Scientist: The target is DUF3310 domain-containing protein.

Target sequence: MNKDMVNHPNHYNKGKYEVIDVIEDWGLGFSLGNAIKYIARCEHKGNKKQDLEKAIFYLKRELEKEE

Starting minibinder: PSLPERFIELVGDIRDVLEENGMELLADEAEDSYRYLRRVHRLGASLGEFIAAVNEVIEGFEIDAAEADDPTILNAALRALYRARRELRRLYAQ

Structure prediction before any mutation:
Amino acid sequence: MNKDMVNHPNHYNKGKYEVIDVIEDWGLGFSLGNAIKYIARCEHKGNKKQDLEKAIFYLKRELEKEE
Amino acid sequence: PSLPERFIELVGDIRDVLEENGMELLADEAEDSYRYLRRVHRLGASLGEFIAAVNEVIEGFEIDAAEADDPTILNAALRALYRARRELRRLYAQ
């Protein structure tokens, strides 16, 4: 049944790698992971400004942990 | 299943509800949160560490609900998540 092994759906970019797999491989936490997800999505889902604003939101959330 | 595992399953159920209602981008976010909590749990997080991760996931849903044109489904999901988090906190306090 593993037709999915041939083609893994790429909801966030058109590249070789799924963004969720990169997030997990890099060991990113929730905020950084979401930030990268919105960056990867912003060219493909029809509202780039909103996606960039979400990415910025999660980067700021991560930065707050440093304060 | 343990309480952490039941919380993870709840997030998966929320993903499925969102998908069934045609809310694909929100369902994708719930899937990511589901995988995040599974990873935290699988890596051996303490109950306190798991609850911290739960707090992050719940905040994500809260942001989505605040931005939604019709937050009805997201608010129902949040009520269930709050109840489940309360159970985790009760266990942690023992």

All structures and binding outcomes here are computed predictions, not measurements.

Does changing the binder's aspartate 28 to histidine improve or worsen binding?

Colleague: Neither; it is predicted to be neutral. Asp28 only grazes the target's His11 and Tyr12, and histidine finds no steady partner. The starting design remains the incumbent.

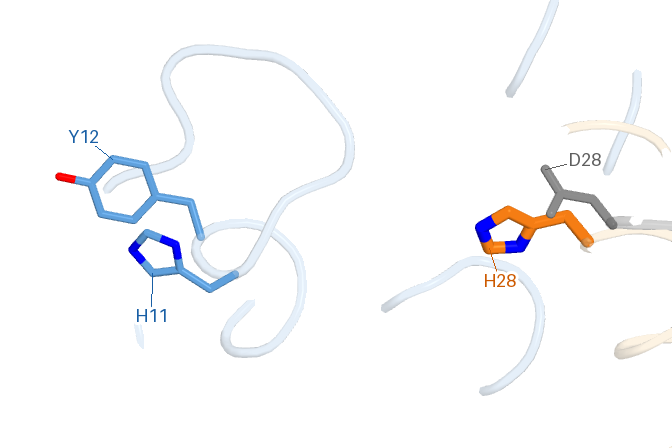
Aspartate 28 (gray) to histidine (orange), with target His11 and Tyr12 in blue. Each close-up shows one of several predicted models, with close polar atoms joined by dashes; the text goes by what most predictions agree on, which may be fewer bonds.

Scientist: Is binder glutamate 59 to tyrosine a help, a hindrance, or neither?

Colleague: A predicted hindrance, so Glu59 stays. It forms a salt bridge with target Arg61, which uncharged tyrosine cannot do. The variant's pose is uncertain, so that explanation is tentative.

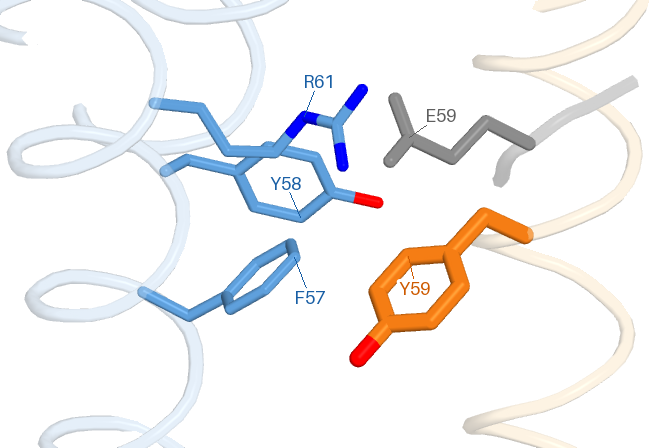
Glutamate 59 to tyrosine, with target Phe57, Tyr58 and Arg61.

Scientist: Suppose someone changes binder glutamate 56 to glutamine. Is that an upgrade?

Colleague: No, a modelled downgrade, and Glu56 stays. It rests against target Phe30 and pairs with Lys65. Losing the charge may matter, though the glutamine variant cannot be placed reliably.

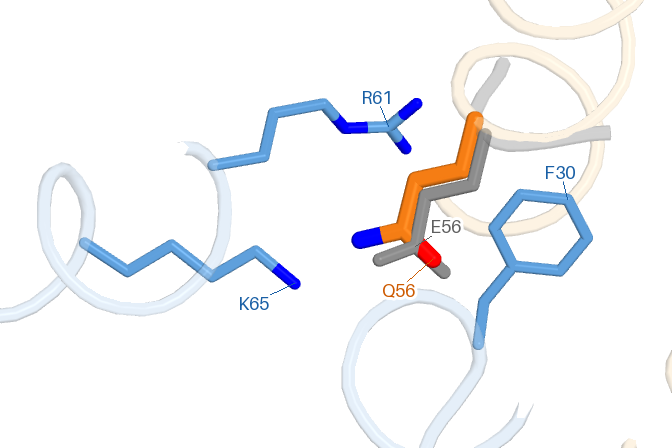
Glutamate 56 to glutamine, with target Phe30, Arg61 and Lys65.

Scientist: Is aspartate 32 to phenylalanine, in the binder's second helix, deleterious?

Colleague: No, it is predicted to be highly advantageous. A salt bridge to target Lys37 gives way to packing against Ile20, Ile23, Phe30, Gly33, Asn34 and Lys37, so the ring probably covers a largely nonpolar patch. Binder Glu24 also gains a salt bridge to target Lys45. This becomes the incumbent.

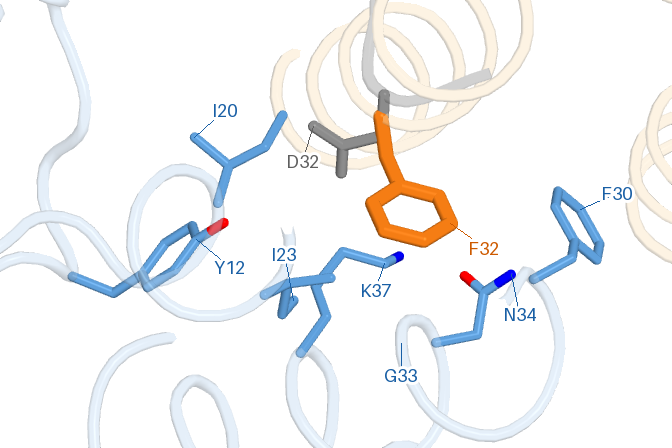
Aspartate 32 to phenylalanine, with target Ile20, Ile23, Phe30 and Lys37.

Scientist: Evaluate phenylalanine 32 to methionine: better binder, worse, or equivalent?

Colleague: Far worse, as modelled. The flexible chain misses target Ile23 and Phe30, and binder Glu24 loses its new salt bridge. Phe32 stays.

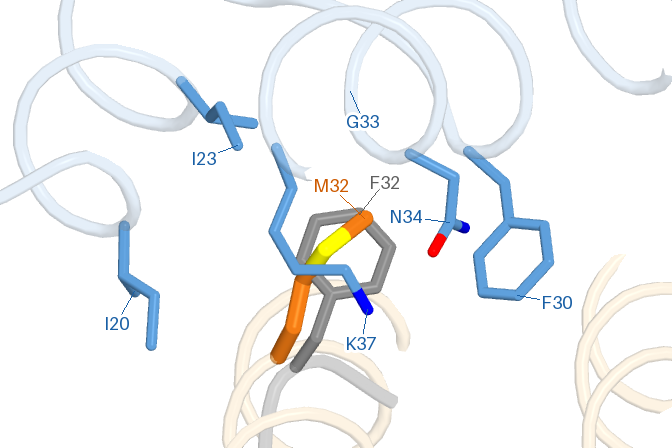
Phenylalanine 32 to methionine, with target Ile20, Ile23, Phe30 and Lys37.

Scientist: Does binder glutamate 29 to aspartate improve or worsen binding?

Colleague: It improves predicted binding and is carried forward. The shorter acid keeps its hydrogen bond and packing with target Tyr38 and its salt bridge to Arg41, adding bridges to Lys37 and Lys54. It seems better placed among these positive charges. Binder Leu25 also gains a backbone hydrogen bond to target Arg41.

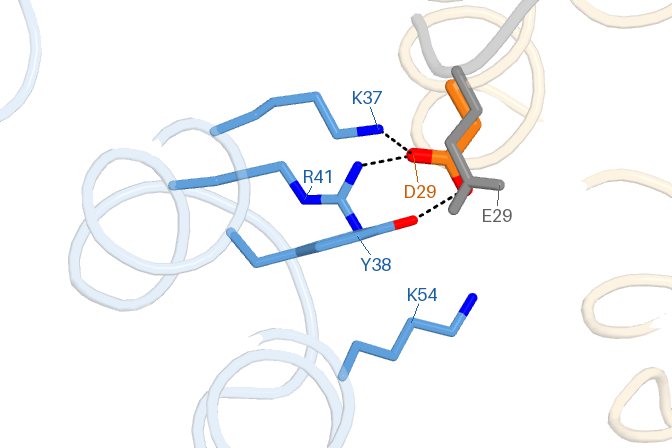
Glutamate 29 to aspartate, with target Lys37, Tyr38, Arg41 and Lys54.

Scientist: What is your verdict on binder phenylalanine 32 to isoleucine together with glutamate 56 to aspartate?

Colleague: A large predicted hindrance, so neither is kept. Isoleucine loses target Phe30, Gly33 and Asn34, while either acid at 56 touches Phe30. Binder Asp29 also loses its bridge to target Arg41. This step cannot apportion the blame.

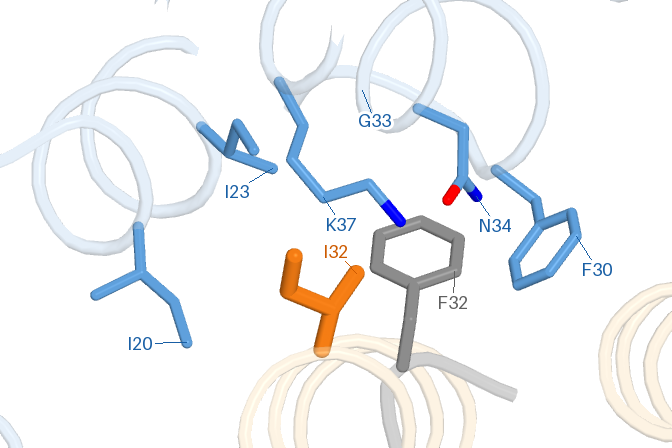
Phenylalanine 32 to isoleucine, with target Phe30, Gly33 and Asn34.

Scientist: Would binder tyrosine 36 to leucine be an upgrade?

Colleague: No, a steep computed downgrade, and Tyr36 stays. Both residues lie against target Gly29 and Phe30, but binder Leu25, Asp29 and Arg39 each lose contact elsewhere. The ring may help seat the whole second helix.

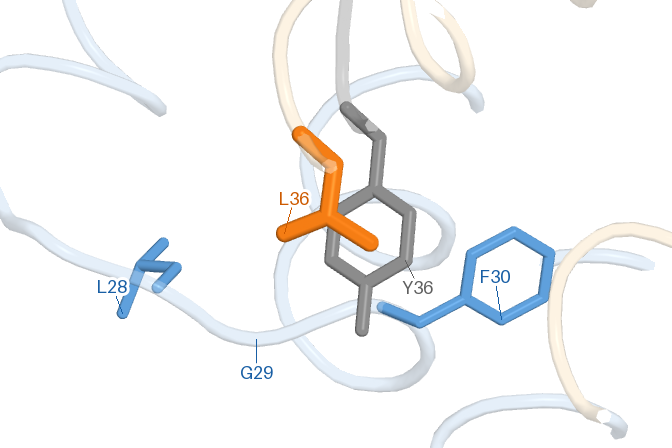
Tyrosine 36 to leucine, with target Leu28, Gly29 and Phe30.

Scientist: Is glutamate 67 to proline, in the binder's third helix, deleterious?

Colleague: No, it is predicted to be neutral. The salt bridge to target Lys54 goes, and proline merely brushes Gln50, suggesting that this bridge is dispensable. The incumbent stands.

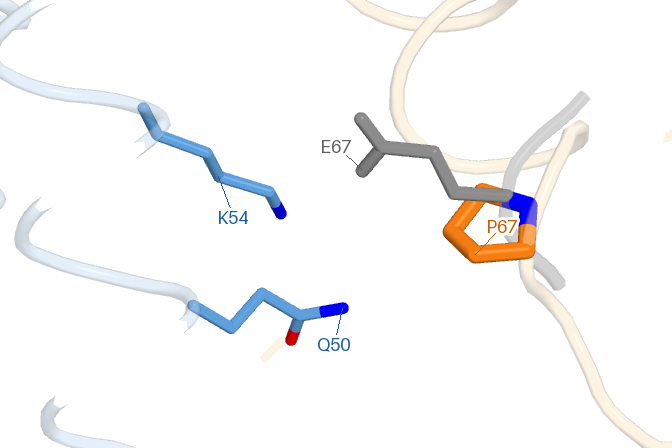
Glutamate 67 to proline, with target Gln50 and Lys54.

Scientist: Does phenylalanine 32 to serine make a better, worse, or equivalent binder?

Colleague: Equivalent, by prediction, so Phe32 stays. Serine gives up most of the ring's packing but touches and hydrogen-bonds to target Lys37, which also gains a salt bridge from binder Asp28. These polar contacts may compensate.

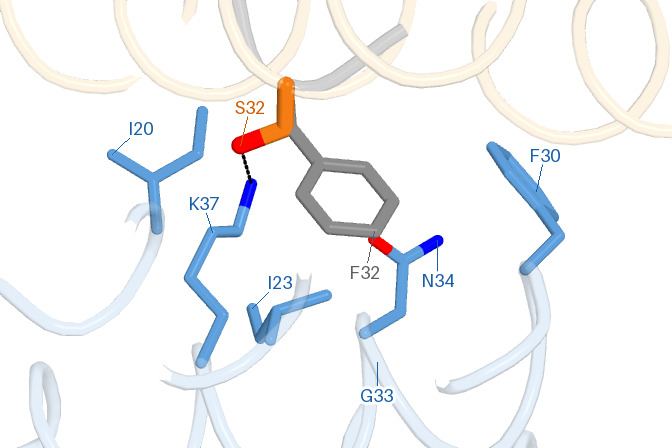
Phenylalanine 32 to serine, with target Ile20, Phe30 and Lys37.

Scientist: Does phenylalanine 32 to leucine improve or worsen the binder?

Colleague: It worsens predicted binding and is dropped. Leucine misses target Ile23 and Gly33, and binder Asp29 no longer packs against target Tyr38. It seems to offer neither the ring's coverage nor serine's hydrogen bond.

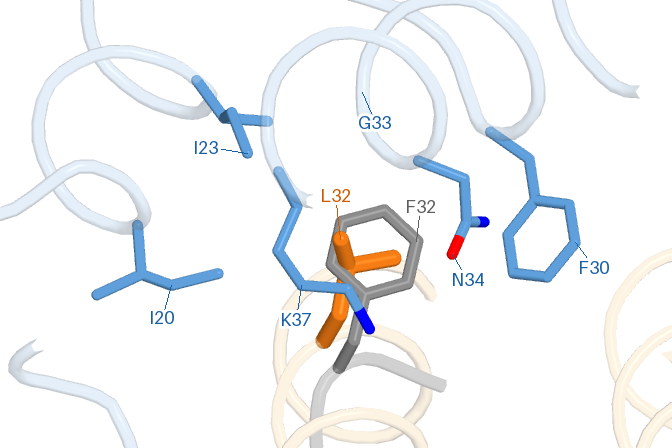
Phenylalanine 32 to leucine, with target Ile23, Phe30 and Gly33.

Scientist: Take binder glutamate 20 to arginine with aspartate 64 to leucine: help, hindrance, or neither?

Colleague: A predicted help, and both join the incumbent. Position 20, in the first helix, has no steady target contact before or after. Position 64 trades a salt bridge with target Lys54 for packing against it, and binder Leu25 reaches target Asn47. Neither substitution can be credited alone.

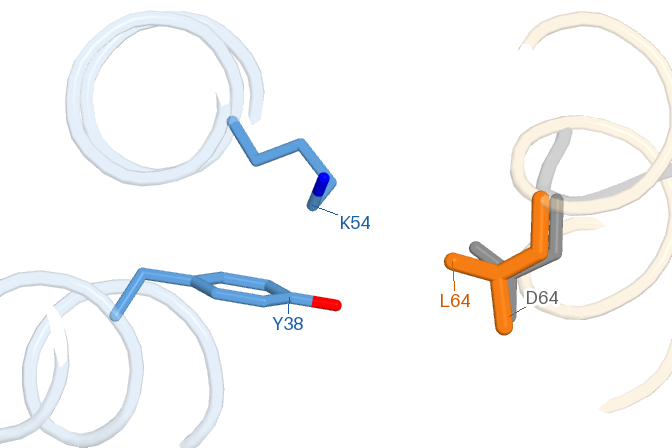
Aspartate 64 to leucine, with target Tyr38 and Lys54.

Scientist: Suppose someone combines binder leucine 25 to glutamate with glutamate 56 to leucine. An upgrade?

Colleague: No, a modelled downgrade, so neither stays. Position 25 still touches target Arg41 and Lys45 but loses Asn47 and the backbone hydrogen bond to Arg41. Binder Asp28 loses a salt bridge to that arginine too. Leu56 keeps the contact with target Phe30, but either substitution could be responsible.

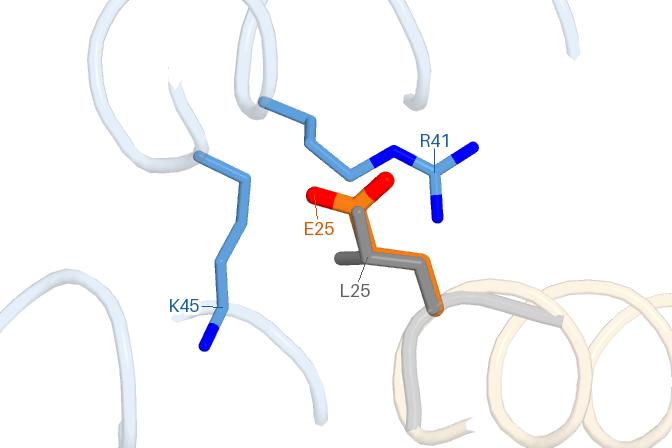
Leucine 25 to glutamate, with target Arg41 and Lys45, the old binder overlaid on the new pose.

Scientist: Is binder glutamate 56 to tryptophan deleterious?

Colleague: Yes, severely so in the prediction. Tryptophan keeps target Phe30 and adds Arg61 and Lys65, so the contacts alone don't explain it. An acid may suit those positive neighbors better, which would also fit the glutamine result. Glu56 stays.

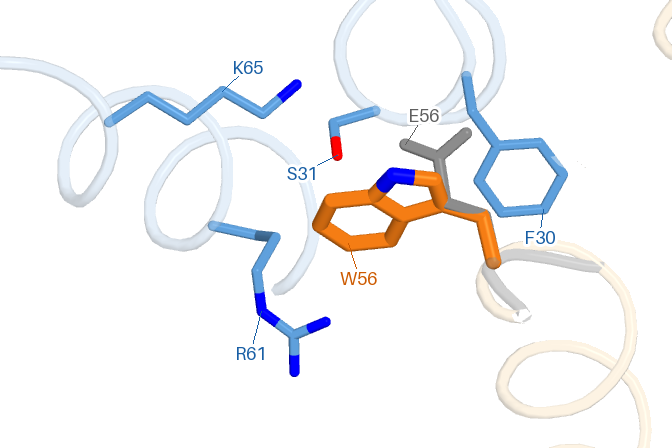
Glutamate 56 to tryptophan, with target Phe30, Arg61 and Lys65, the old binder overlaid on the new pose.

Scientist: Evaluate leucine 64 to tyrosine: better binder, worse, or equivalent?

Colleague: Worse, as computed. Leucine sits against target Lys54, whereas tyrosine only skims Tyr38, Lys54 and Tyr58, perhaps too bulky to settle there. Leu64 stays.

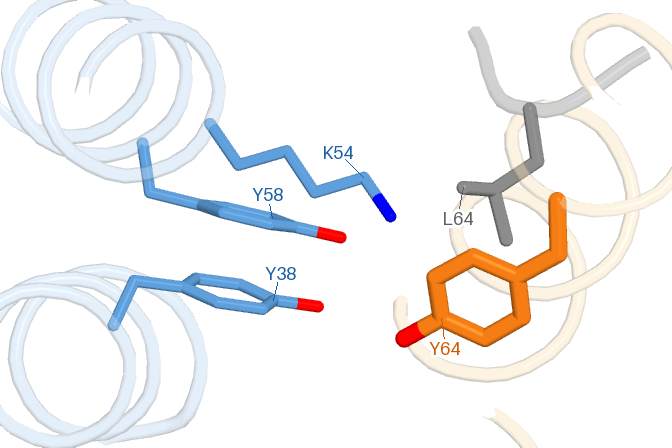
Leucine 64 to tyrosine, with target Tyr38, Lys54 and Tyr58.

Scientist: Do binder phenylalanine 32 to valine and serine 33 to alanine together improve or worsen binding?

Colleague: They greatly worsen predicted binding, and neither is kept. Valine retains only target Ile20 and Lys37, while position 33 grazes target Phe30 either way. Lost coverage is a plausible cause, though this step doesn't isolate it.

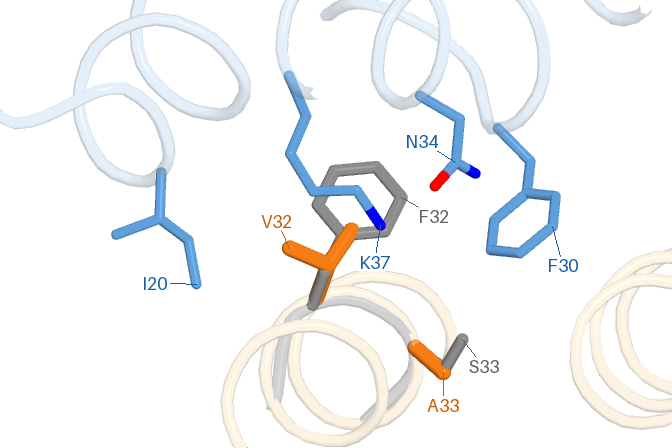
Phenylalanine 32 to valine and serine 33 to alanine, with target Ile20, Phe30 and Lys37, the old binder overlaid on the new pose.

Scientist: Is binder glutamate 59 to aspartate a help or a hindrance?

Colleague: Neither, really, in the prediction. Both acids pair with target Arg61, suggesting that charge matters more than length here. Glu59 stays.

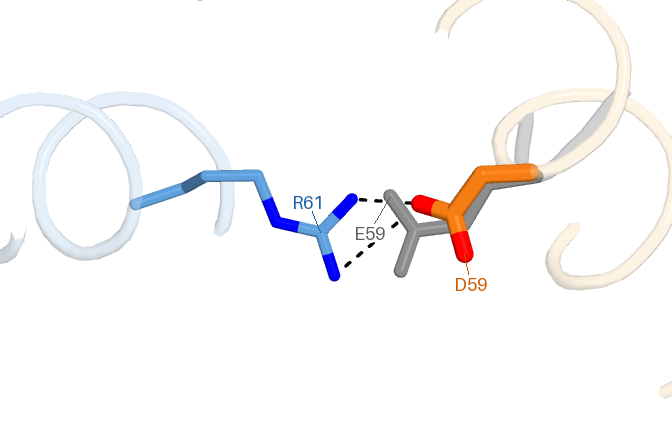
Glutamate 59 to aspartate, with target Arg61.

Scientist: Would aspartate 28 to histidine be an upgrade on the present incumbent?

Colleague: No, more of a wash, as modelled. Asp28 now forms a salt bridge with target Arg41. Histidine instead hydrogen-bonds to target Glu18 and Arg41 and lies against Tyr12, Ile20 and Lys37. Contacts elsewhere come and go, and the changes apparently cancel. Asp28 stays.

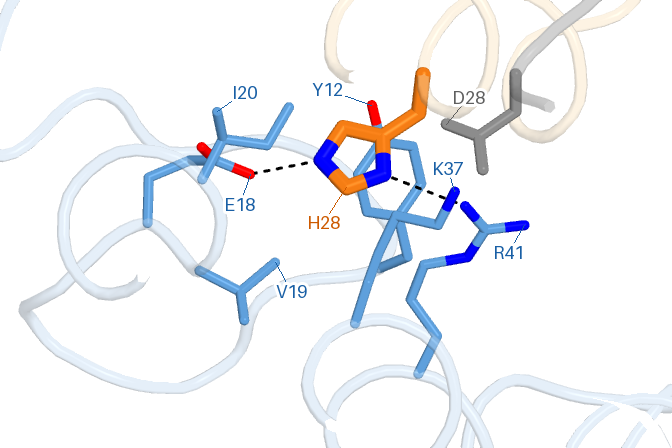
Aspartate 28 to histidine, with target Tyr12, Glu18, Ile20, Lys37 and Arg41.

Scientist: Which design ranks best overall?

Colleague: The one carrying Arg20, Asp29, Phe32 and Leu64. It is predicted to bind far better than the start, with a confidently modelled interface.

Its sequence is: PSLPERFIELVGDIRDVLERNGMELLADDAEFSYRYLRRVHRLGASLGEFIAAVNEVIEGFEILAAEADDPTILNAALRALYRARRELRRLYAQ

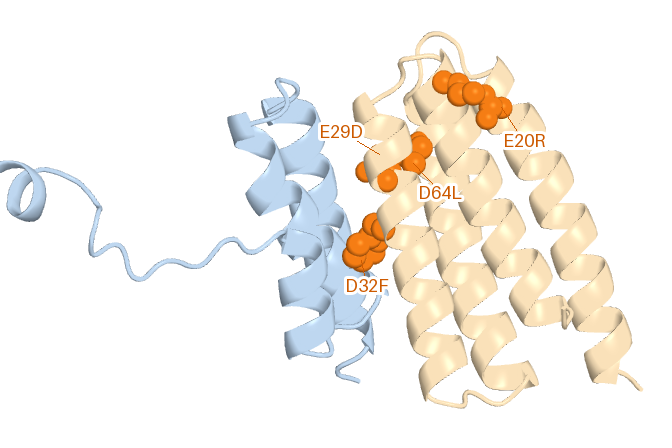
The final complex, target pale blue and binder pale orange, with side chains that differ from the start as orange spheres.

Scientist: What does this target want from a binder?

Colleague: On the binder's second helix, the predictions favor Phe32 over the target patch around Ile20, Ile23 and Phe30, and Tyr36 against target Gly29 and Phe30. They also favor a short acid at 29, facing target Lys37, Tyr38 and Arg41. Binder Leu25, Arg35 and Arg39 flank these contacts, though none is varied alone.

On the third helix, they favor glutamate at 56 and either acid at 59, opposite target Arg61. Leucine at 64 beats tyrosine against target Lys54, although its gain over aspartate is seen only alongside binder Arg20. Positions 28 and 67 tolerate the substitutions tried.

The predictions disfavor removing the charge at 56 or 59, and replacing the rings at 32 or 36 with aliphatic chains. Serine holds level at 32 where leucine and methionine fall short, so hydrophobicity alone appears to be a poor guide there.